Review of a minibinder series against SoxR

The starting design was a helical minibinder of 64 residues, modelled with its first helix lying against SoxR, a redox-sensitive transcriptional activator from Gammaproteobacteria.

Target sequence: MPMTTLDIADVARLSGIPVASLRYYEQRGLIASVGRSGLRRLFASEVLERLHLIGLARMAGFSLREIGSVFALRGDRPLERLALQARVDALDETIRQLSALRDGLQHACTCDQADFTRCDDFRAIVDGRIDEPQAVAGAIR

Starting binder: MTRKERIYEEAEAILFRLWDEIDEMYDQRASPLAIARAQREAADFMKAFLAERGLDYDDWMQAQ

A model of the two together, with the target as the first chain:
Amino acid sequence: MPMTTLDIADVARLSGIPVASLRYYEQRGLIASVGRSGLRRLFASEVLERLHLIGLARMAGFSLREIGSVFALRGDRPLERLALQARVDALDETIRQLSALRDGLQHACTCDQADFTRCDDFRAIVDGRIDEPQAVAGAIR
Amino acid sequence: MTRKERIYEEAEAILFRLWDEIDEMYDQRASPLAIARAQREAADFMKAFLAERGLDYDDWMQAQ
Repeated sequence: MPMTTLDIADVARLSGIPVASLRYYEQRGLIASVGRSGLRRLFASEVLERLHLIGLARMAGFSLREIGSVFALRGDRPLERLALQARVDALDETIRQLSALRDGLQHACTCDQADFTRCDDFRAIVDGRIDEPQAVAGAIR
Repeated sequence: MTRKERIYEEAEAILFRLWDEIDEMYDQRASPLAIARAQREAADFMKAFLAERGLDYDDWMQAQ
């Protein structure tokens, strides 16, 4: 079976990752082209699985530097257990921030202002101005 | 190397510097909203940079 290759535009379409980000990932050594068709970069179709992993880690808030070492994408050794715990702690913080965004959007669904992005309560939530212990206690009542 | 190719190389170098700054924001645990704003500003800057030189951002992406 011939190897399936994709140009960078097809990779972007299938992965959902913008071409500019793919160029940067290549520059940082997280992916590699396998050839060119004229001037267009070609990638093995297997790159899509690697990009899925990178995308999940970016959504979780990891930098590309961390992704390269945590997942051994550049041939690095996997991190020690203590370093992995530090990445888990970073993910917990990302979950907290995403939960604040979800709460702000939930408020927007019930906000009667014409432009909910101008609502002071919405902006306080999404700008990271939530009073975490008191707000949670108040909501539980 | 053509004028367009020189401008594309300059644009790539600028974009990679902007993305390095954004990657530092991830290392510093900046909020997802701050990161999304920075990414949008970088894209807008690159669109303006190319437009000022008579070139189109989407054409640049296609030339990859």

Along that helix, binder Glu12, Phe16, Trp19 and Asp20 faced the target helix carrying Arg23, Tyr24, Gln27 and Arg28. Binder Asp23, Tyr26 and Asp27, with Arg29 in the following loop, met the target stretch from Arg58 to Glu66. At the binder's C-terminal end, Met61 rested on target Ala20 and Gln64 on target Val19. All structures and binding effects here were calculated, and only experiments could confirm them.

The first replacement, Phe16Leu, removed a binder ring that lay against target Arg23, Tyr24 and Gln27. Computed binding went down. Leucine kept Tyr24 and Gln27 but missed Arg23, and binder Asp20 no longer packed against Tyr24, suggesting that the smaller side chain covered this surface less well.

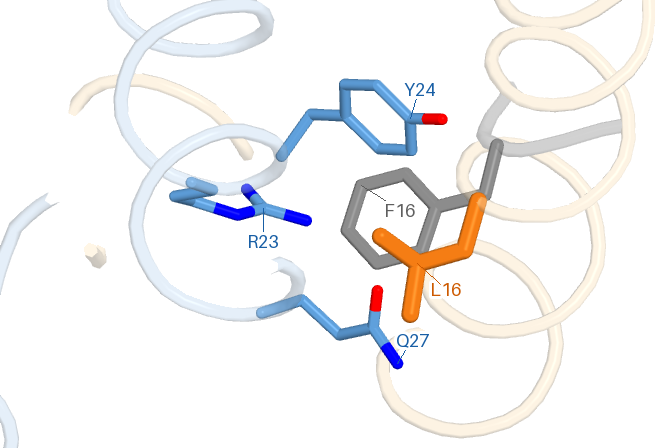
Phe16Leu, with the old side chain in gray, the new one in orange, and target Arg23, Tyr24 and Gln27 in blue. In every panel, a dashed line is a polar contact in that particular model; a bond that most other predictions lack is treated as absent in the text.

Phe16Gln offered the same target patch a polar amide. The modelled interaction got weaker, and no reliable pose emerged. Glutamine probably lacked the broad nonpolar face needed there.

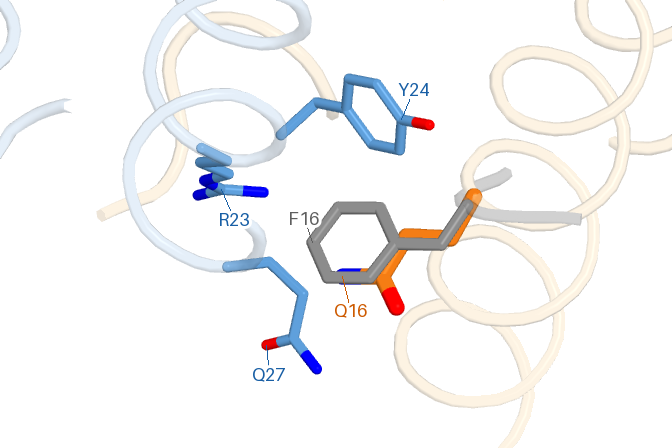
Phe16Gln beside target Arg23, Tyr24 and Gln27.

Binder Asp20, which hydrogen-bonded to target Tyr24 and formed a salt bridge with target Arg28, was changed in Asp20Thr. This lowered computed binding. Threonine only grazed Tyr24, and the binder shifted, bringing its Leu15 onto target Ala20 and drawing its Asp23 off target Ser63. The lost charge pair and hydrogen bonds were the likely cost.

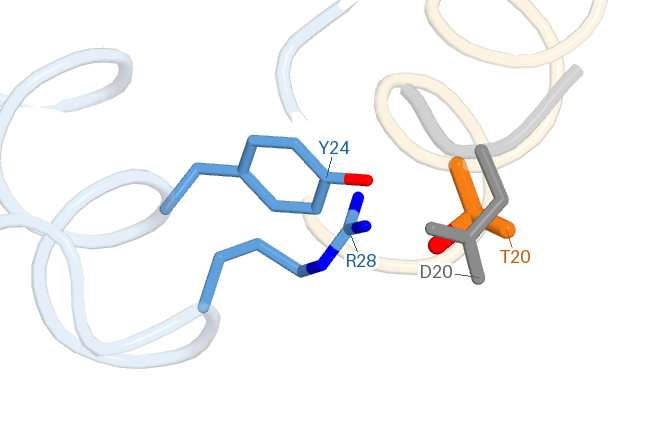
Asp20Thr with target Tyr24 and Arg28.

Phe16Glu placed an acid where the ring had met target Arg23, Tyr24 and Gln27. Computed binding fell sharply, and the binder could not be placed with confidence. A negative charge was apparently no substitute for ring packing, even with an arginine nearby.

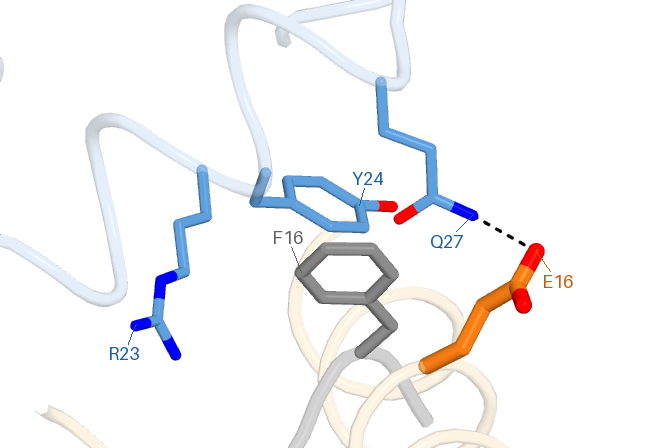
Phe16Glu beside target Arg23, Tyr24 and Gln27.

Asp23Tyr and Gln64Ile came together. Binder Asp23 had paired with target Arg58, packed against Ser63 and Leu64 and hydrogen-bonded to the Leu64 backbone, while binder Gln64 touched target Val19. The modelled interaction weakened, leaving no dependable pose. A bulky neutral ring may have fitted the aspartate's polar site poorly, but neither replacement was tested alone.

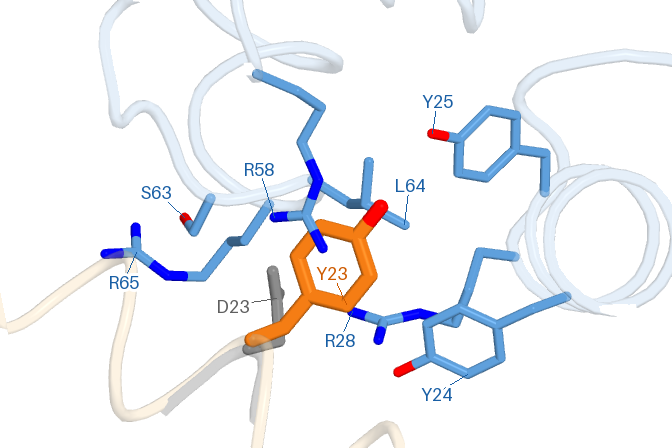
Asp23Tyr laid onto the earlier pose, among target residues including Arg28, Arg58, Ser63 and Leu64.

Another variant combined Leu15Glu, at a position that just brushed target Ala20, with Phe16Met, at the ring on target Arg23, Tyr24 and Gln27. Computed binding dropped. Glu15 stayed peripheral, Met16 reached only Tyr24, and binder Met61 left Ala20. Reduced coverage at position 16 was a plausible cause, though the added acid could have contributed.

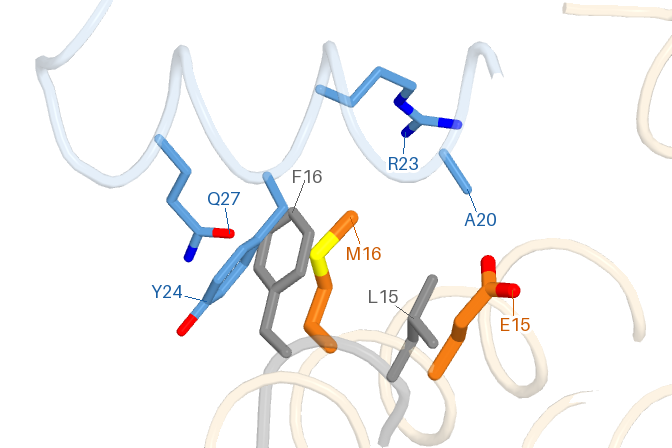
Phe16Met and Leu15Glu with target Ala20, Arg23, Tyr24 and Gln27.

Asp20Met exchanged the acid bonded to target Tyr24 and Arg28 for a flexible nonpolar chain. The result was a weaker modelled interaction. Methionine leaned on Tyr24 without the hydrogen bonds or salt bridge, and in the shifted pose binder Met61 lost target Ala20. Packing alone seemed insufficient at position 20.

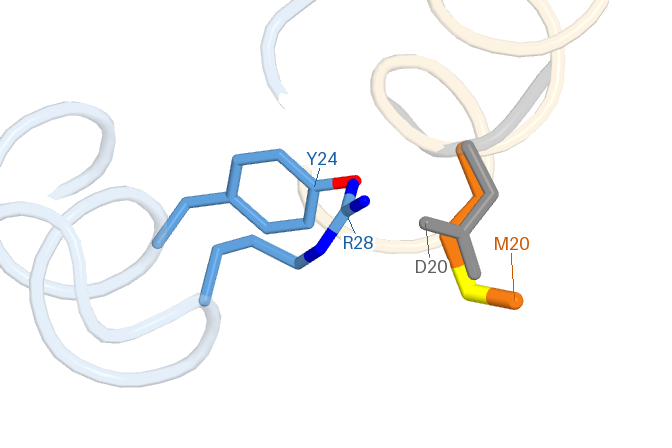
Asp20Met with target Tyr24 and Arg28.

Asp20Pro put proline in place of that same acid, within the binder's first helix. Again computed binding went down. Proline touched target Tyr24 but made none of the polar bonds. The pose moved, adding backbone hydrogen bonds from the binder's tail to target Arg40 and Arg41 while binder Tyr26 lost target Gly61 and Phe62. Helix strain may have compounded the loss of the carboxylate.

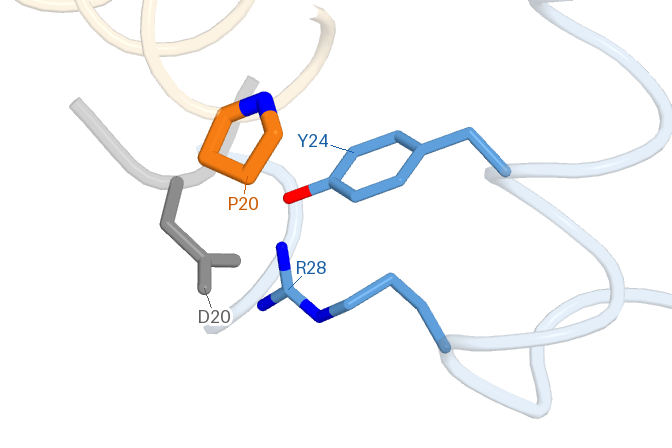
Asp20Pro with target Tyr24 and Arg28.

The starting design, still the current lead, then received Leu15Arg, Phe16Tyr and Leu33Val. Leu15 had skimmed target Ala20, Phe16 had covered target Arg23, Tyr24 and Gln27, and Leu33 in the binder's second helix had no lasting target contact. The modelled interaction got stronger, and this variant became the current lead. Tyr16 kept the ring's partners, Arg15 remained marginal and Val33 made no consistent contact; the pose shifted and binder Met61 left Ala20. Tyrosine appeared to be tolerated, but the contacts did not explain the gain.

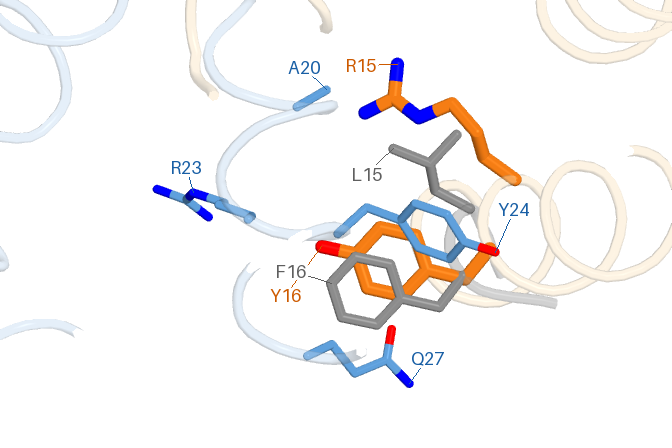
Phe16Tyr and Leu15Arg with target Ala20, Arg23, Tyr24 and Gln27.

Tyr16Asp, Trp19Tyr and Asp23Pro were made on that background. There, binder Tyr16 covered its usual patch, Trp19 lay on target Ala20, Ser21 and Tyr24, and Asp23 bridged target Arg28 and Arg58 while touching Ser63 and Leu64. Computed binding went down steeply, with no trustworthy pose. Lost ring surface, lost salt bridges and a proline in the helix could all have played a part.

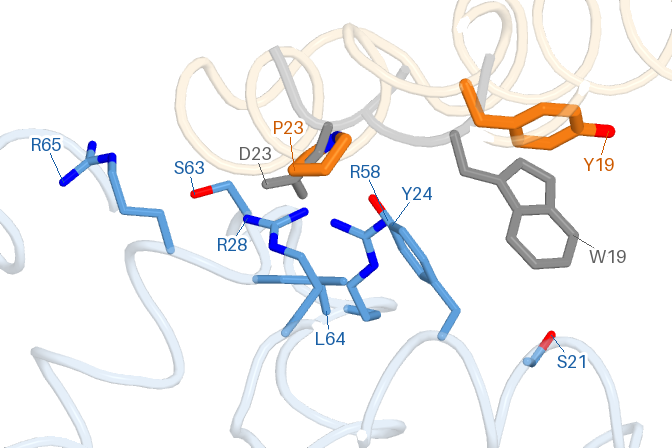
Asp23Pro and Trp19Tyr laid onto the earlier pose, near target residues including Ser21, Tyr24, Arg28 and Arg58.

Tyr16Phe took the hydroxyl off the ring facing target Arg23, Tyr24 and Gln27, while Val33Phe enlarged a binder residue with no regular target partner. Computed binding rose, and both were carried forward with Arg15. The pose shifted, yet Phe16 met the same residues and Phe33 found no stable contact, so the gain could not be traced to a contact or assigned to either replacement.

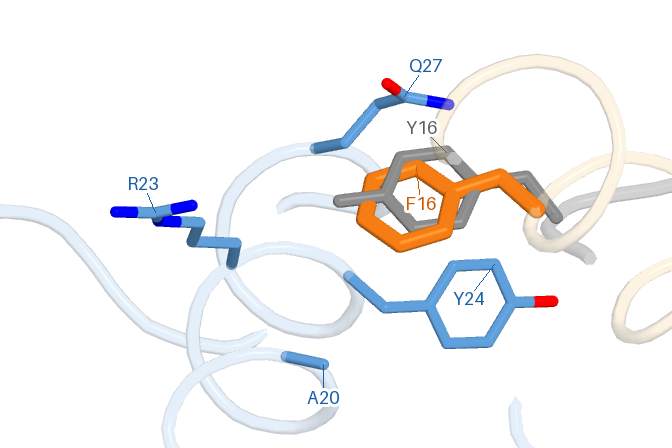
Tyr16Phe with target Ala20, Arg23, Tyr24 and Gln27.

Phe16Leu with Asp20Tyr altered both that ring and the acid bonded to target Tyr24 and Arg28. Against the current lead, the modelled interaction became much weaker. No pose was reliable enough to read, but the variant presumably gave up ring packing and a salt bridge at once.

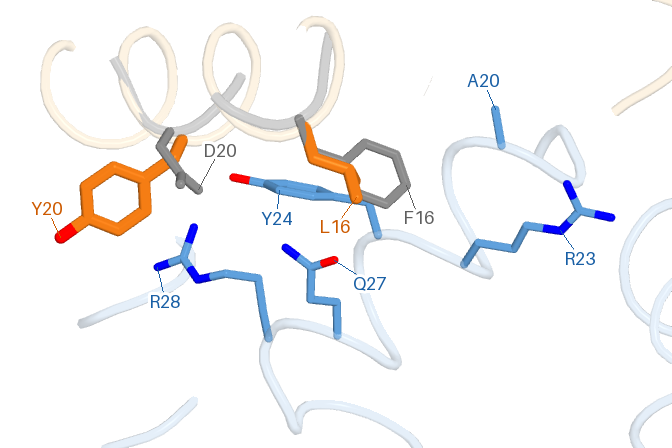
Phe16Leu and Asp20Tyr laid onto the earlier pose, with target Ala20, Arg23, Tyr24, Gln27 and Arg28.

Phe16Ile swapped the ring on target Arg23, Tyr24 and Gln27 for a branched aliphatic group. A large fall in computed binding followed, and the binder's placement was uncertain. Hydrophobicity alone seemed inadequate, perhaps because isoleucine has neither the reach nor the flat face of a ring.

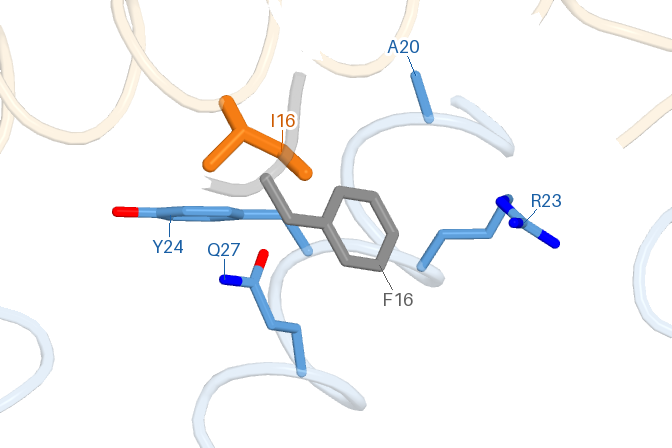
Phe16Ile with target Ala20, Arg23, Tyr24 and Gln27.

Phe16Glu was tried again, now removing the same ring contacts from the current lead. The modelled interaction was far weaker. Glutamate touched and hydrogen-bonded to target Gln27 only. As the pose moved, binder Phe33 reached target Leu98, but binder Trp19 and Asp20 lost backbone hydrogen bonds with target Tyr24, and binder Asp23 lost target Arg28. The ring may therefore have helped hold its neighbors in register.

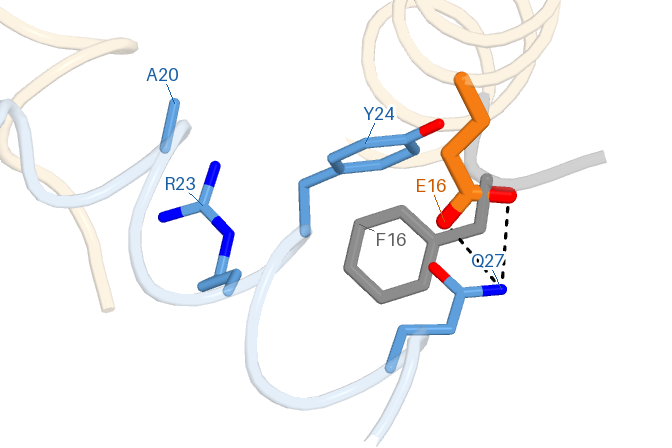
Phe16Glu with target Ala20, Arg23, Tyr24 and Gln27.

Ala42Asp added a charge to the binder's second helix, where alanine had no persistent target contact. Computed binding was essentially unchanged, and the current lead was kept. Although the pose shifted, aspartate also stayed out of the interface, which probably accounted for the lack of effect.

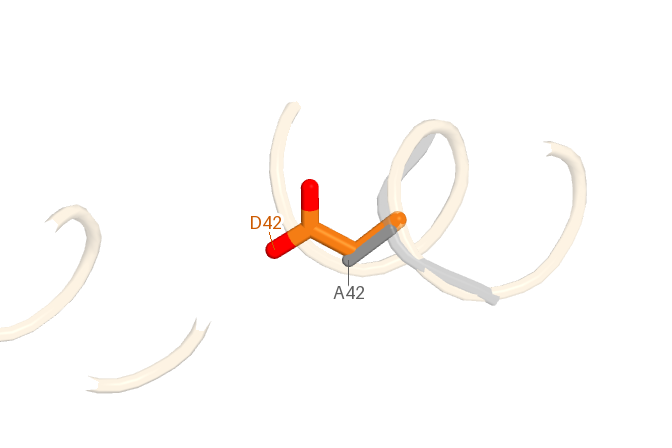
Ala42Asp, with the old binder laid onto the new pose and no target residue near enough to draw.

Phe16Leu was next paired with Tyr26Phe. Binder Phe16 had covered target Arg23, Tyr24 and Gln27, and binder Tyr26 had lain across target Arg58, Gly61, Phe62 and Ser63. The modelled interaction weakened greatly. In a shifted pose Leu16 retained only Tyr24 and Phe26 lost Phe62, although binder Phe33 met target Leu98. Leucine had already been unfavorable alone in the starting design, so the value of the Tyr26 hydroxyl remained unresolved.

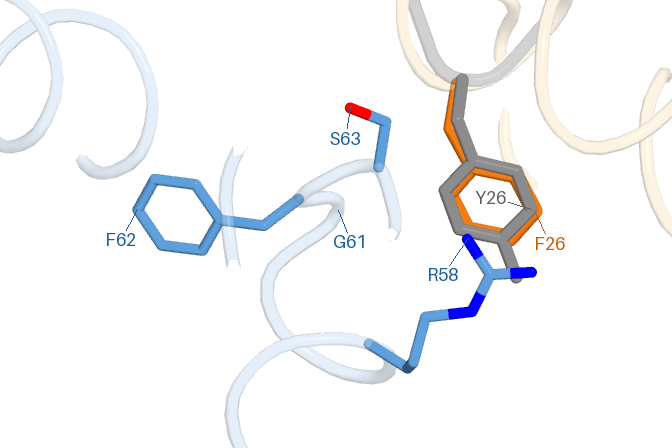
Tyr26Phe, with the old binder laid onto the new pose, beside target Arg58, Gly61, Phe62 and Ser63.

Arg15Val put a small nonpolar residue where the binder's long, charged side chain had made glancing contact with target Ala20. Computed binding went up, making this variant the current lead. Valine itself had no sustained target contact, but the pose shifted, and binder Met61 settled on target Pro18 and formed backbone-to-backbone hydrogen bonds with target Val19 and Ala20. The benefit was probably indirect, with the shorter side chain letting the end of the third helix approach.

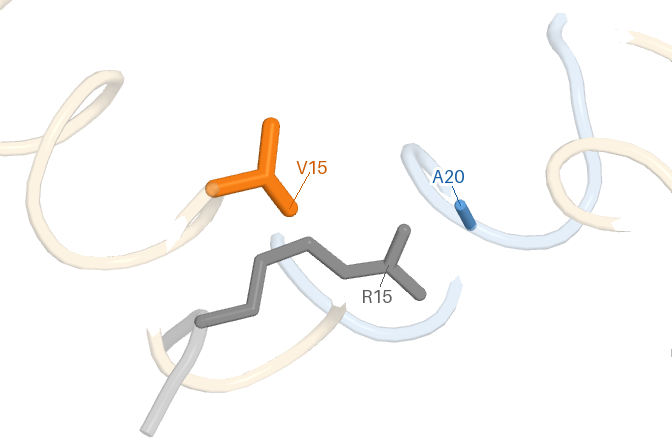
Arg15Val with target Ala20.

That variant ranked highest overall, with a far stronger modelled interaction than the start and a confidently predicted interface. Its net replacements were Leu15Val and Leu33Phe.

Best design: MTRKERIYEEAEAIVFRLWDEIDEMYDQRASPFAIARAQREAADFMKAFLAERGLDYDDWMQAQ

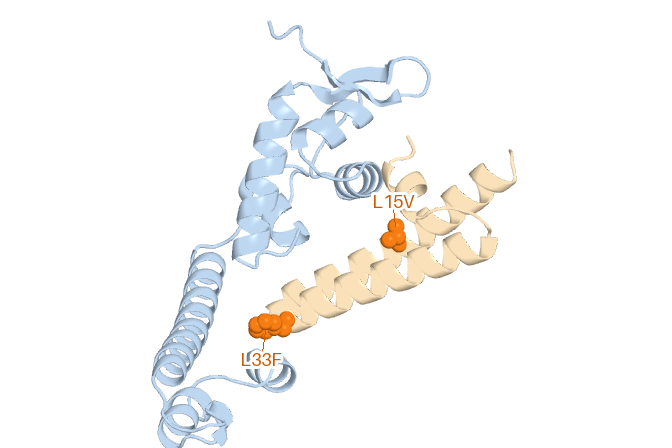
The whole final complex, with the target in pale blue, the binder in pale orange and side chains that differ from the start as orange spheres.

Taken together, the predictions favored a binder helix presenting aromatic rings around target Tyr24 and acids toward the surrounding arginines. The clearest preferences were for a ring at binder position 16, phenylalanine or possibly tyrosine, and for aspartate at 20, bonded to target Tyr24 and Arg28. Binder Trp19 on target Ala20, Ser21 and Tyr24, binder Asp23 between target Arg28 and Arg58, and binder Tyr26 against target Arg58, Gly61 and Ser63 also looked worth keeping, though they were changed only in combinations. Binder Glu12, Asp27 and Arg29 paired with target Arg23, Arg65 and Glu66, respectively, and were never varied.

At the edge, the predictions preferred valine to arginine at binder position 15, with the backbone at Met61 lying against target Val19 and Ala20. Binder position 42 accepted an acid, and the contribution of Phe33 was never isolated. The predictions argued against aliphatic, amide or acidic side chains at 16, giving up the carboxylate at 20, and proline at 20 or, less certainly, at 23.